# A minibinder against an actinomycete DUF4913 protein

The binder covered a mixed surface on a DUF4913 domain-containing protein from Actinomycetes. A short helical stretch of the target lay in the middle, bordered by loops bearing tryptophan, proline and methionine, with acidic side chains scattered among them. The 72-residue minibinder faced it with its first helix, its third helix and the loop leading into the third.

Target sequence, possibly one domain of the protein: MDSPALNTEEYDAVQAAVTAVAPTWAGGQRVTLNALFDRWKGITGEVEEGYSWCAPELSNDIWCRGVLAKIWPMLPARVQEIRRPELDGIDERYRRATIPWPGHAEDDAEWWIWRVPRRLEVEASEQRGEGWPPGWEMMPFPRPDSVEVIS

Starting binder: NKKERLKYWKEFFDNFFKLTSVEDLKELLKDLKEFIEEEGFNFEDSPPLQGFVKELEKKIEEEKEKEKKKKK

Predicted complex (target, then binder):
Amino acid sequence: MDSPALNTEEYDAVQAAVTAVAPTWAGGQRVTLNALFDRWKGITGEVEEGYSWCAPELSNDIWCRGVLAKIWPMLPARVQEIRRPELDGIDERYRRATIPWPGHAEDDAEWWIWRVPRRLEVEASEQRGEGWPPGWEMMPFPRPDSVEVIS
Amino acid sequence: NKKERLKYWKEFFDNFFKLTSVEDLKELLKDLKEFIEEEGFNFEDSPPLQGFVKELEKKIEEEKEKEKKKKK
């Protein structure tokens, strides 16, 4: 049950949309739709396992989801249909792995930037305050549900 | 790149908790804002970065009040 292959026109339209919004990664490599999905899936998996970076780095890690949202209406309708189930599946995983920032609706247009990981992984040397790592201890409410210490 | 930024973040967090001088904390805030710009963070789409700036500003005000009381 694999997705149908894109024809040349569809492929070119997809790449044009991506390039218009986000032409290259920081290292200069061209951004593609598949890479955006891979990044969104990858960071979602990291958050499910326990996010190990400070809060501002999460904002950078989820930038790919913002690009997906911006290009989405520019994609050919068939591409949207093919890729929507995968996007929805990853989005559902991310919502389950995170908690909402109070005062922000679940249906906000950029709902993902207002989410906090449920689980953090930290080294024991990074713990402060009530056991929270500094990059999350400094955050205003809400805080993650738990912190798993690894070392 | 994340690993180079991690070095900055660790130093920033150490300084945030260690520094008590208003002058030093203001310099830390200036450094944070420059780092955000230099590293290309999208400040407007980053609630965490907005929060860090606000918390540092809050600490600066708290330390200002402490310095006023100690001068008396």

The structures and binding changes described here were all computed, and none was observed experimentally. Each step edited the binder and was compared with the baseline, the best design up to that point.

## The first and third helices

Step 1 combined Phe17Leu, Pro48Gln and Gly51Asp. All told, the variant was predicted to bind the target more weakly. Leu17 lost the phenylalanine's contact with target Arg128, and Asp51 only grazed the surface. Early in the third helix, Pro48 had rested against target Ala55 and Pro56, whereas glutamine turned to target Ser59 and hydrogen-bonded to the Ile113 backbone. That bond may have been poor compensation for a compact nonpolar fit, though no edit was isolated.

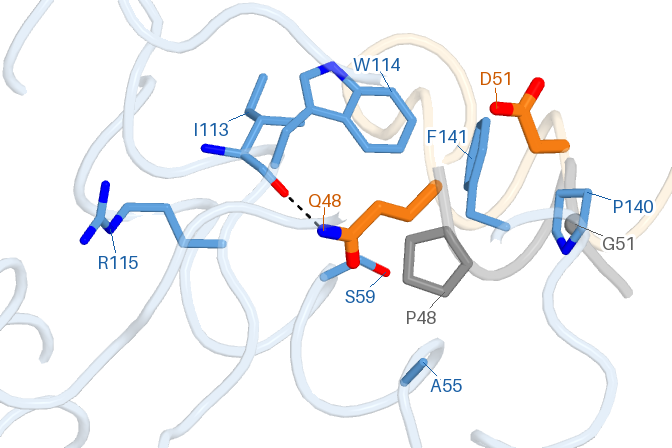
Pro48Gln and Gly51Asp near target Ala55, Ser59, Ile113 and Pro140, with old side chains gray, new ones orange and target residues blue. Throughout, dashed lines are the polar contacts of just the one model drawn; the text goes by what most predictions agree on, which may be fewer bonds.

In step 2, the effect of Phe13Asn, Phe17Thr and Glu55His on predicted binding was neutral. Phe13, on the first helix, had covered target Cys54, Pro134, Gly135 and Met138; asparagine hydrogen-bonded to target Glu137 instead. Thr17 made no lasting contact, while His55, on the third helix, bonded to the target's Met138 backbone. The polar gains may have offset the lost aromatic contacts.

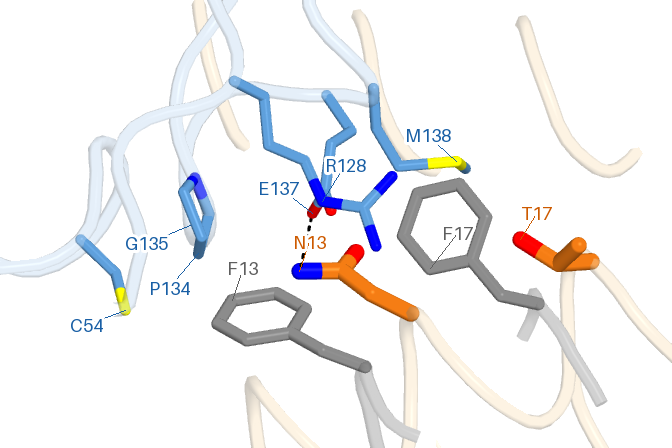
Phe13Asn and Phe17Thr with target Cys54, Arg128, Pro134, Glu137 and Met138.

Step 3 introduced Phe17Met, Pro47Val and Leu49Val, and the modelled complex seemed far more loosely bound. The binder could no longer be placed reliably, so there were no new contacts to read. Pro47 had sat against target Trp101, Ile113 and Trp114, and Leu49 against target Pro56. Proline suits both the start of a helix and the face of a tryptophan, so its loss was a plausible but unproven cause.

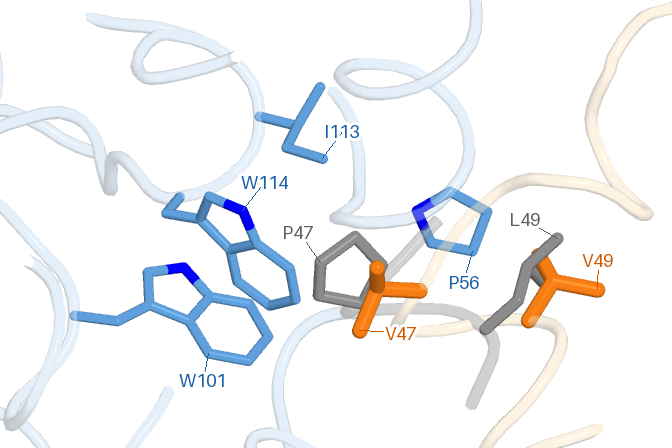
Pro47Val and Leu49Val with target Pro56, Trp101, Ile113 and Trp114.

Step 4 made one edit, Trp9Lys, and the variant was expected to bind more weakly. From the first helix, the tryptophan had lain across target Cys54, Pro56 and Glu57, hydrogen-bonding to the last. Lysine kept only Cys54, and the binder's salt bridges from Lys2 to target Asp61 and from Lys10 to target Glu126 also disappeared. Despite the acids nearby, this spot seemed to prefer a broad ring to a flexible cation.

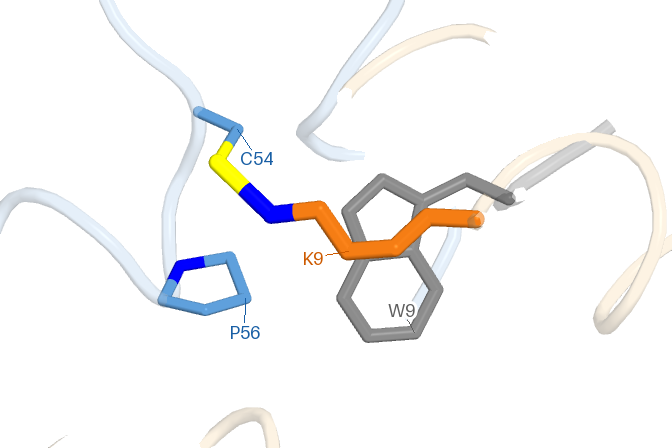
Trp9Lys beside target Cys54 and Pro56, with the old binder superposed on the new pose.

In step 5, Phe13Tyr with Phe41Met had a neutral effect on computed binding. Tyr13 kept target Gly135 and Met138 but let go of Cys54 and Pro134. In the binder's loop, Met41 still reached target Asn60 and exchanged Glu57 for Pro56. Both replacements were bulky and largely nonpolar, which probably let them stand in. The starting design remained the baseline.

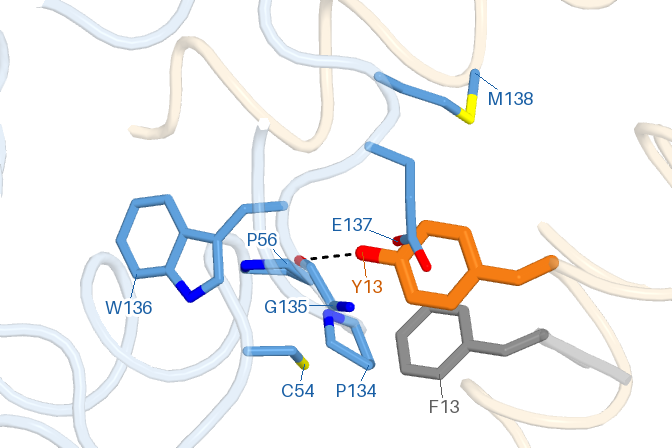
Phe13Tyr among target Cys54, Pro134, Gly135 and Met138.

## The loop and its flanks

With Asp45Lys, in step 6, the modelled complex seemed more tightly bound. The loop's aspartate had sat close to target Glu110, an unfavorable pairing of like charges, and lysine formed a salt bridge with that same glutamate. Either relief of the repulsion or the new attraction could have accounted for the gain. Lys45 was carried into the new baseline.

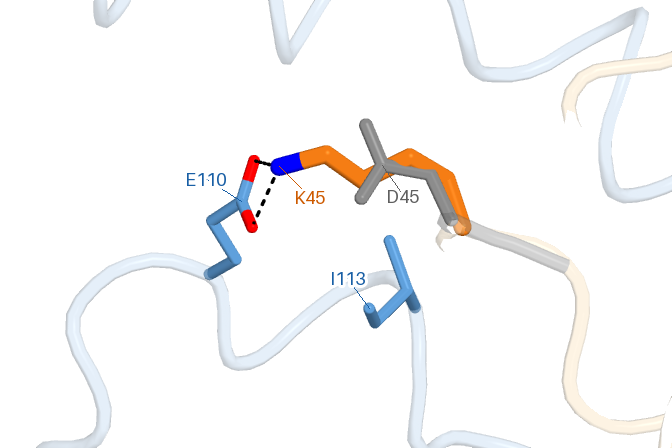
Asp45Lys beside target Glu110 and Ile113.

Step 7 paired Lys45Glu with Pro47Leu. This variant was predicted to bind far more weakly, and it found no dependable position on the target. Glutamate put a negative charge back where lysine had paired with target Glu110, while leucine replaced the proline lying against target Trp101, Ile113 and Trp114. Either could have done the damage.

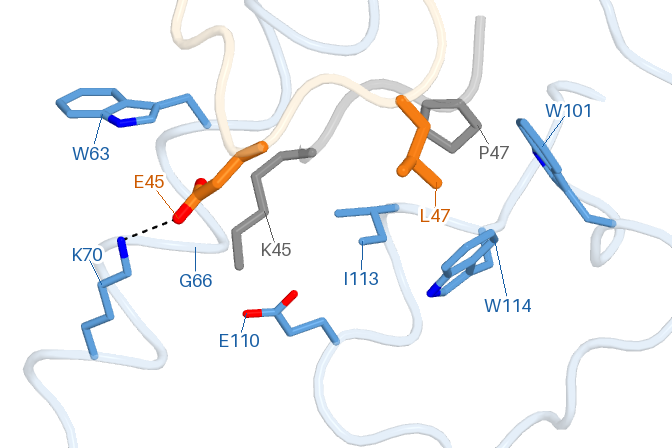
Pro47Leu and Lys45Glu with target Trp101, Glu110, Ile113 and Trp114.

In step 8, the predicted effect of Lys2Trp and Phe52His was strongly detrimental. At the start of the first helix, Trp2 kept target Trp53 but lost the lysine's contact with Glu57 and its salt bridge to Asp61. On the third helix, His52 still touched target Pro56 and Met138 but no longer Gly135. A missing charge pair and a more polar ring on a nonpolar patch were both reasonable suspects.

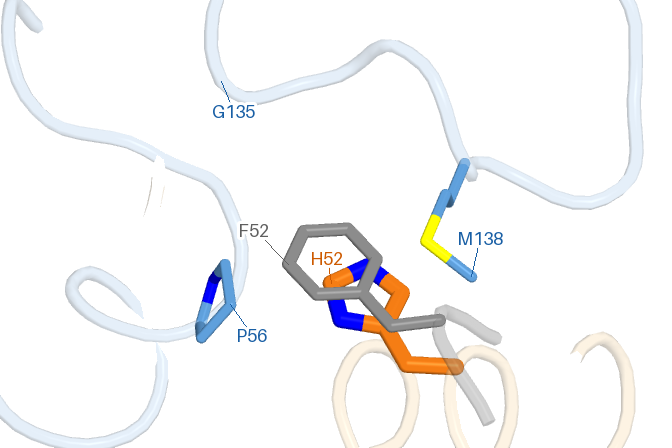
Phe52His against target Pro56, Gly135 and Met138.

Step 9 brought Lys2Leu, Phe16Leu and Phe41Tyr, with which the modelled complex seemed much looser. No trustworthy binding arrangement emerged. The edits removed the charge that paired with target Asp61, shrank a first-helix side chain touching target Met138, and added a hydroxyl to the ring beside target Pro56 and Asn60. Lys2 had been replaced in step 8 as well, which was suggestive, but neither step tested it alone.

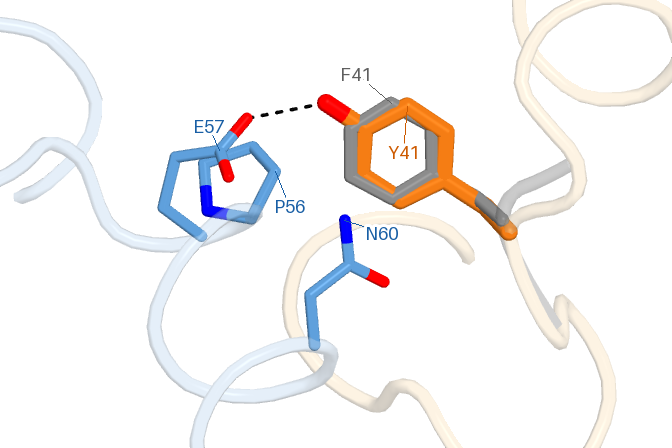
Phe41Tyr near target Pro56, Glu57 and Asn60.

## The aromatic face of the first helix

Step 10 tried Phe13Tyr by itself. All told, the variant was predicted to bind about as well as the baseline. Phenylalanine had touched target Pro134, Gly135 and Met138, whereas tyrosine lay against target Glu137 and hydrogen-bonded to it. As with asparagine earlier, position 13 seemed able to trade nonpolar contact for a polar partner at little cost or profit.

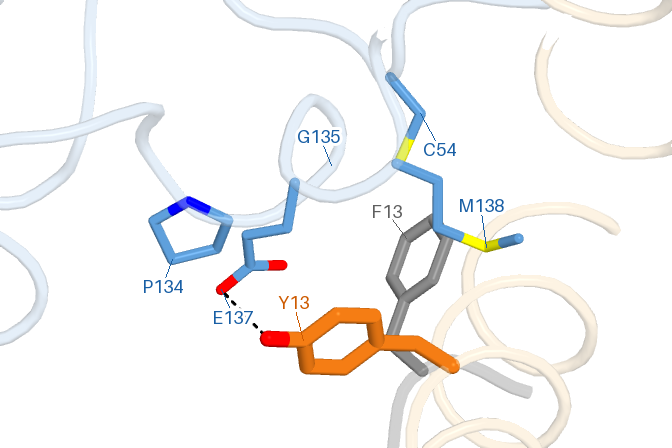
Phe13Tyr with target Pro134, Gly135, Glu137 and Met138.

In step 11, the effect of Trp9Arg on computed binding was severely detrimental. The ring that had covered target Cys54 and Pro56 and bonded to Glu57 was gone, and the binder's placement became uncertain. Taken with Trp9Lys, this suggested that a long, charged side chain could not replace an aromatic one here.

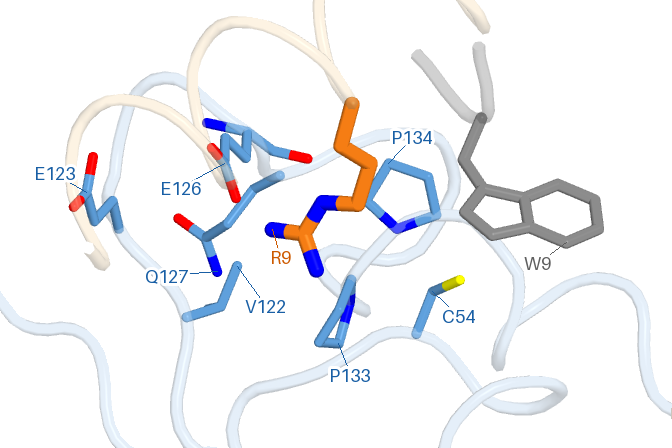
Trp9Arg near target Cys54, Glu123, Glu126 and Pro134, with the variant superposed on the earlier design's pose.

With Phe12Val, in step 12, the predicted complex seemed more loosely bound. Phe12 had reached target Met138, and the shorter valine held no lasting contact. The binder's Phe17 picked up Met138, but its Phe41 and Phe52 both slipped off target Pro56. The large ring may have helped support the surrounding nonpolar cluster.

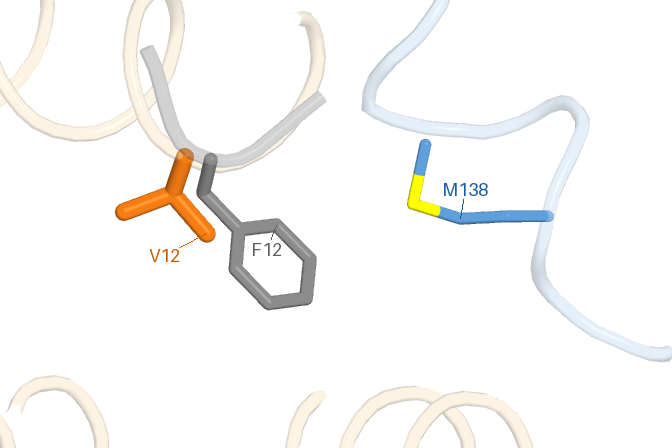
Phe12Val beside target Met138.

Step 13 combined Phe13Tyr, Asp14Ser and Lys45Gln, and the variant was expected to bind much as before. Tyr13 lay against target Gly135, Glu137 and Met138, bonding to the Gly135 backbone. Position 14 stayed clear of the target in both forms. Gln45 replaced the salt bridge to target Glu110 with a hydrogen bond, hinting that step 6 owed more to removing an acid than to adding a base.

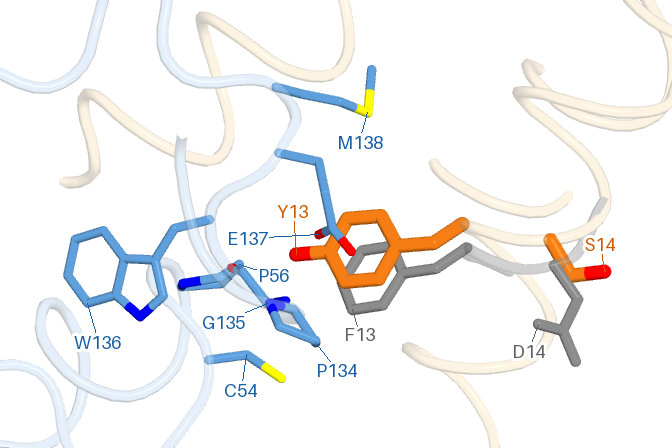
Phe13Tyr and Asp14Ser, with target Pro134, Gly135, Glu137 and Met138.

In step 14, the predicted effect of Trp9Tyr, Phe13Leu and Ser46Tyr was heavily detrimental. No credible docking remained to inspect. Two rings facing the target's Cys54, Pro56 and Met138 region had been changed at once, and a bulky tyrosine had replaced the loop serine that hydrogen-bonded to target Ser59. Crowding in the loop was conceivable, but the cause could not be assigned.

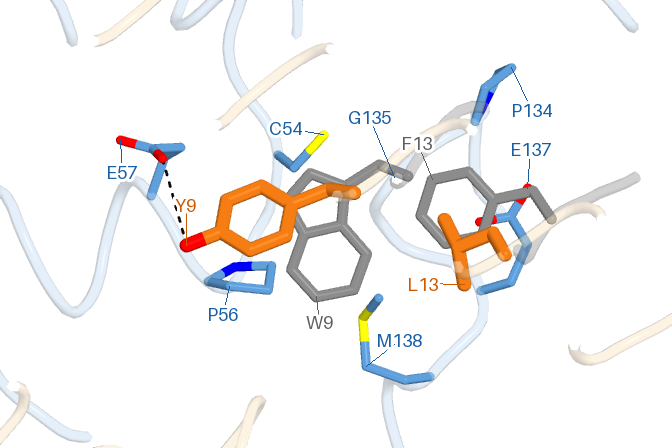
Phe13Leu and Trp9Tyr with target Cys54, Pro56, Glu57 and Met138.

Step 15 paired Trp9Phe with Phe17Tyr, and the modelled complex seemed more tightly bound. Phe9 kept target Cys54 and Pro56 without the hydrogen bond to Glu57, so that bond appeared dispensable. Tyr17 kept target Glu137 and left Arg128. Along the same helix, Lys3, Leu6 and Lys10 gained contacts with target Trp53, Cys54 and Pro134, respectively. The smaller ring may have let the helix settle closer, though the credit could not be divided. Both edits joined the baseline.

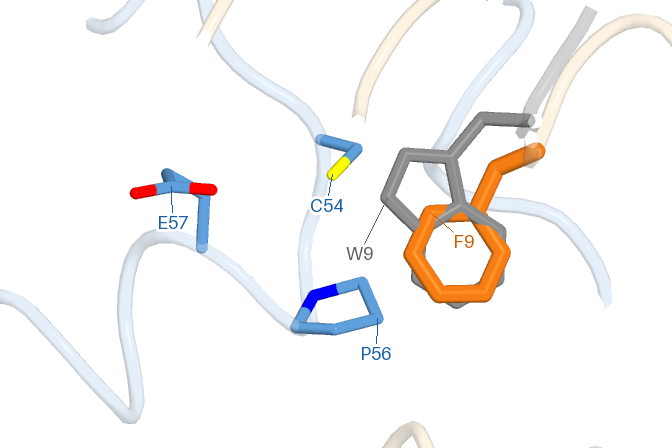
Trp9Phe over target Cys54, Pro56 and Glu57.

## The third helix and the loop before it

Step 16 made the single edit Leu56Ile, and the variant was predicted to bind more weakly. Neither side chain at this third-helix position kept contact with the target, so the contacts did not explain the result. Isoleucine branches close to the backbone and may have disturbed the binder's own fold.

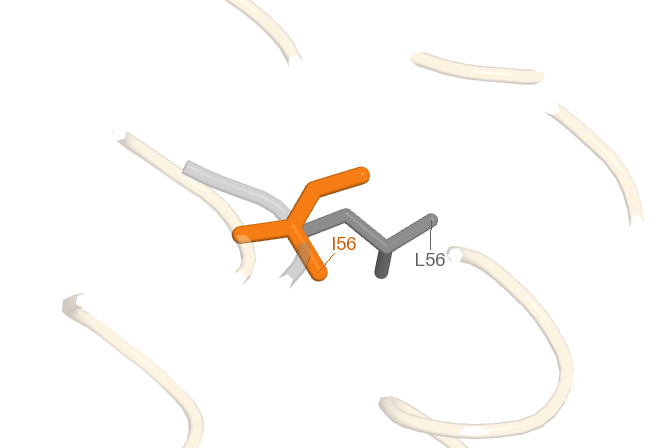
Leu56Ile on the binder, with no target residue close enough to be drawn.

In step 17, Tyr17Leu, Phe41Tyr and Leu49Tyr together had a detrimental effect on computed binding. Leu17 lost target Glu137. Tyr41 gained a hydrogen bond to target Glu57 but left Pro56, and Tyr49 also gave up the leucine's contact with that proline. Uncovering target Pro56 may have cost more than the new bond returned.

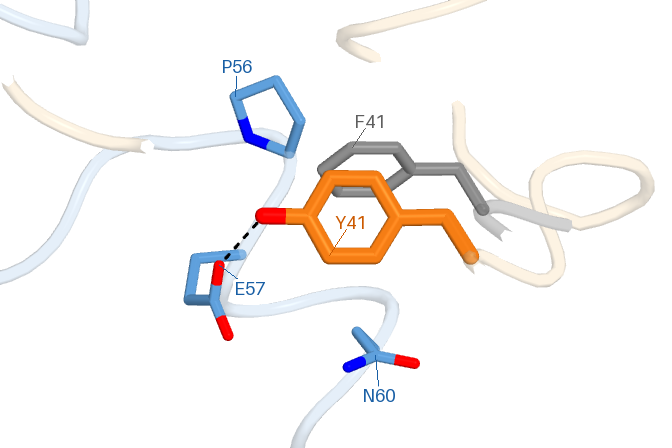
Phe41Tyr with target Pro56, Glu57 and Asn60.

With Val22Ala, Lys45Ile and Glu55Arg, in step 18, the modelled complex seemed tighter. Position 22, on the second helix, was away from the target before and after. Ile45 gave up the salt bridge to target Glu110 and settled against target Trp63. Glu55 had only brushed target Met138, whereas arginine hydrogen-bonded to its backbone. The binder also gained a salt bridge from Lys3 to target Glu123 and a backbone bond from Gly40 to target Asn60, while Phe16 and Tyr17 lost their contacts. The new nonpolar fit and the removal of an acid may both have helped, and all three edits were carried forward.

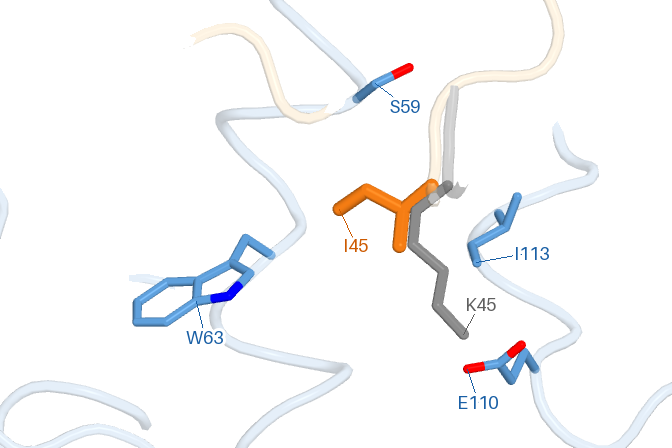
Lys45Ile among target Ser59, Trp63, Glu110 and Ile113.

Step 19 paired Pro48Phe with Leu49Lys. All told, the variant was predicted to bind far more weakly. Phe48 kept target Ala55, Trp101 and Met139 but exchanged Met138 for Trp136, and Lys49 scarcely reached target Pro56, which leucine had covered. The recently gained links to target Glu123 and Asn60 vanished too. Extra bulk and a charge in this close, nonpolar region may have shifted the whole binder.

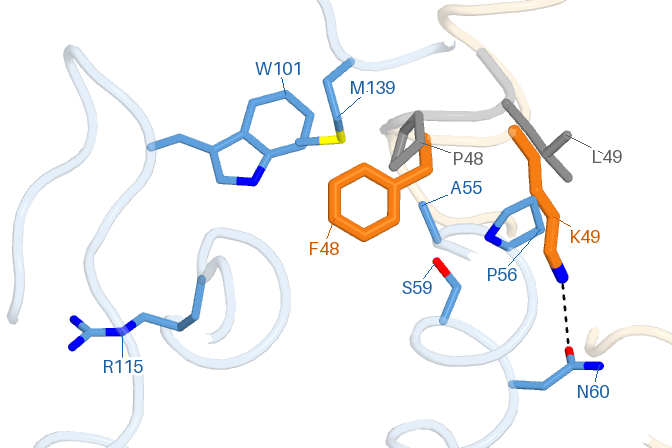
Pro48Phe and Leu49Lys with target Ala55, Pro56, Trp101 and Met139.

## The complete interface

The best design was the one from step 18, which differed from the start by Trp9Phe, Phe17Tyr, Val22Ala, Asp45Ile and Glu55Arg. It was predicted to bind far better than the starting binder, with a confidently modelled interface.

Final binder: NKKERLKYFKEFFDNFYKLTSAEDLKELLKDLKEFIEEEGFNFEISPPLQGFVKRLEKKIEEEKEKEKKKKK

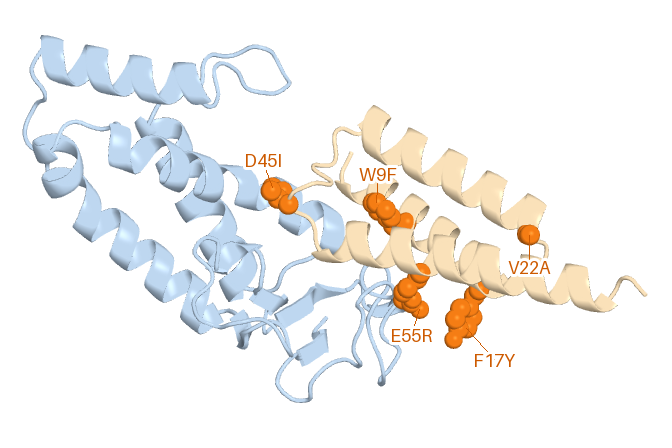
The whole final complex, with the target pale blue, the binder pale orange and side chains that differ from the start as orange spheres.

## What the target wanted from a binder

The predictions favored nonpolar cover over target Cys54, Pro56 and Met138. Binder position 9 did best with an aromatic ring, phenylalanine in the best design, and poorly with lysine or arginine. Phe12 and Leu56 were each preferred to the one substitute tried, even though Leu56 lay outside the interface. Designs also fared better when they kept Leu49, Phe52, and the Pro47 and Pro48 pair against the target's Trp101 region, although these were only changed alongside other edits.

Around that center, the predictions favored avoiding acids at binder position 45, near target Glu110. Lysine, glutamine and isoleucine all served there, the last by reaching target Trp63. The best design also used Lys2, Lys3 and Arg5 against target Asp61, Glu123 and Glu57, with hydrogen bonds from Ser46 to target Ser59 and from Arg55 to the target's Met138 backbone, none of them tested alone. Position 13 tolerated tyrosine or asparagine, and position 41 tolerated methionine, while both variants with tyrosine at 41 did worse. Overall, the predictions favored preserving the nonpolar center and matching its acidic rim with neutral or positive side chains.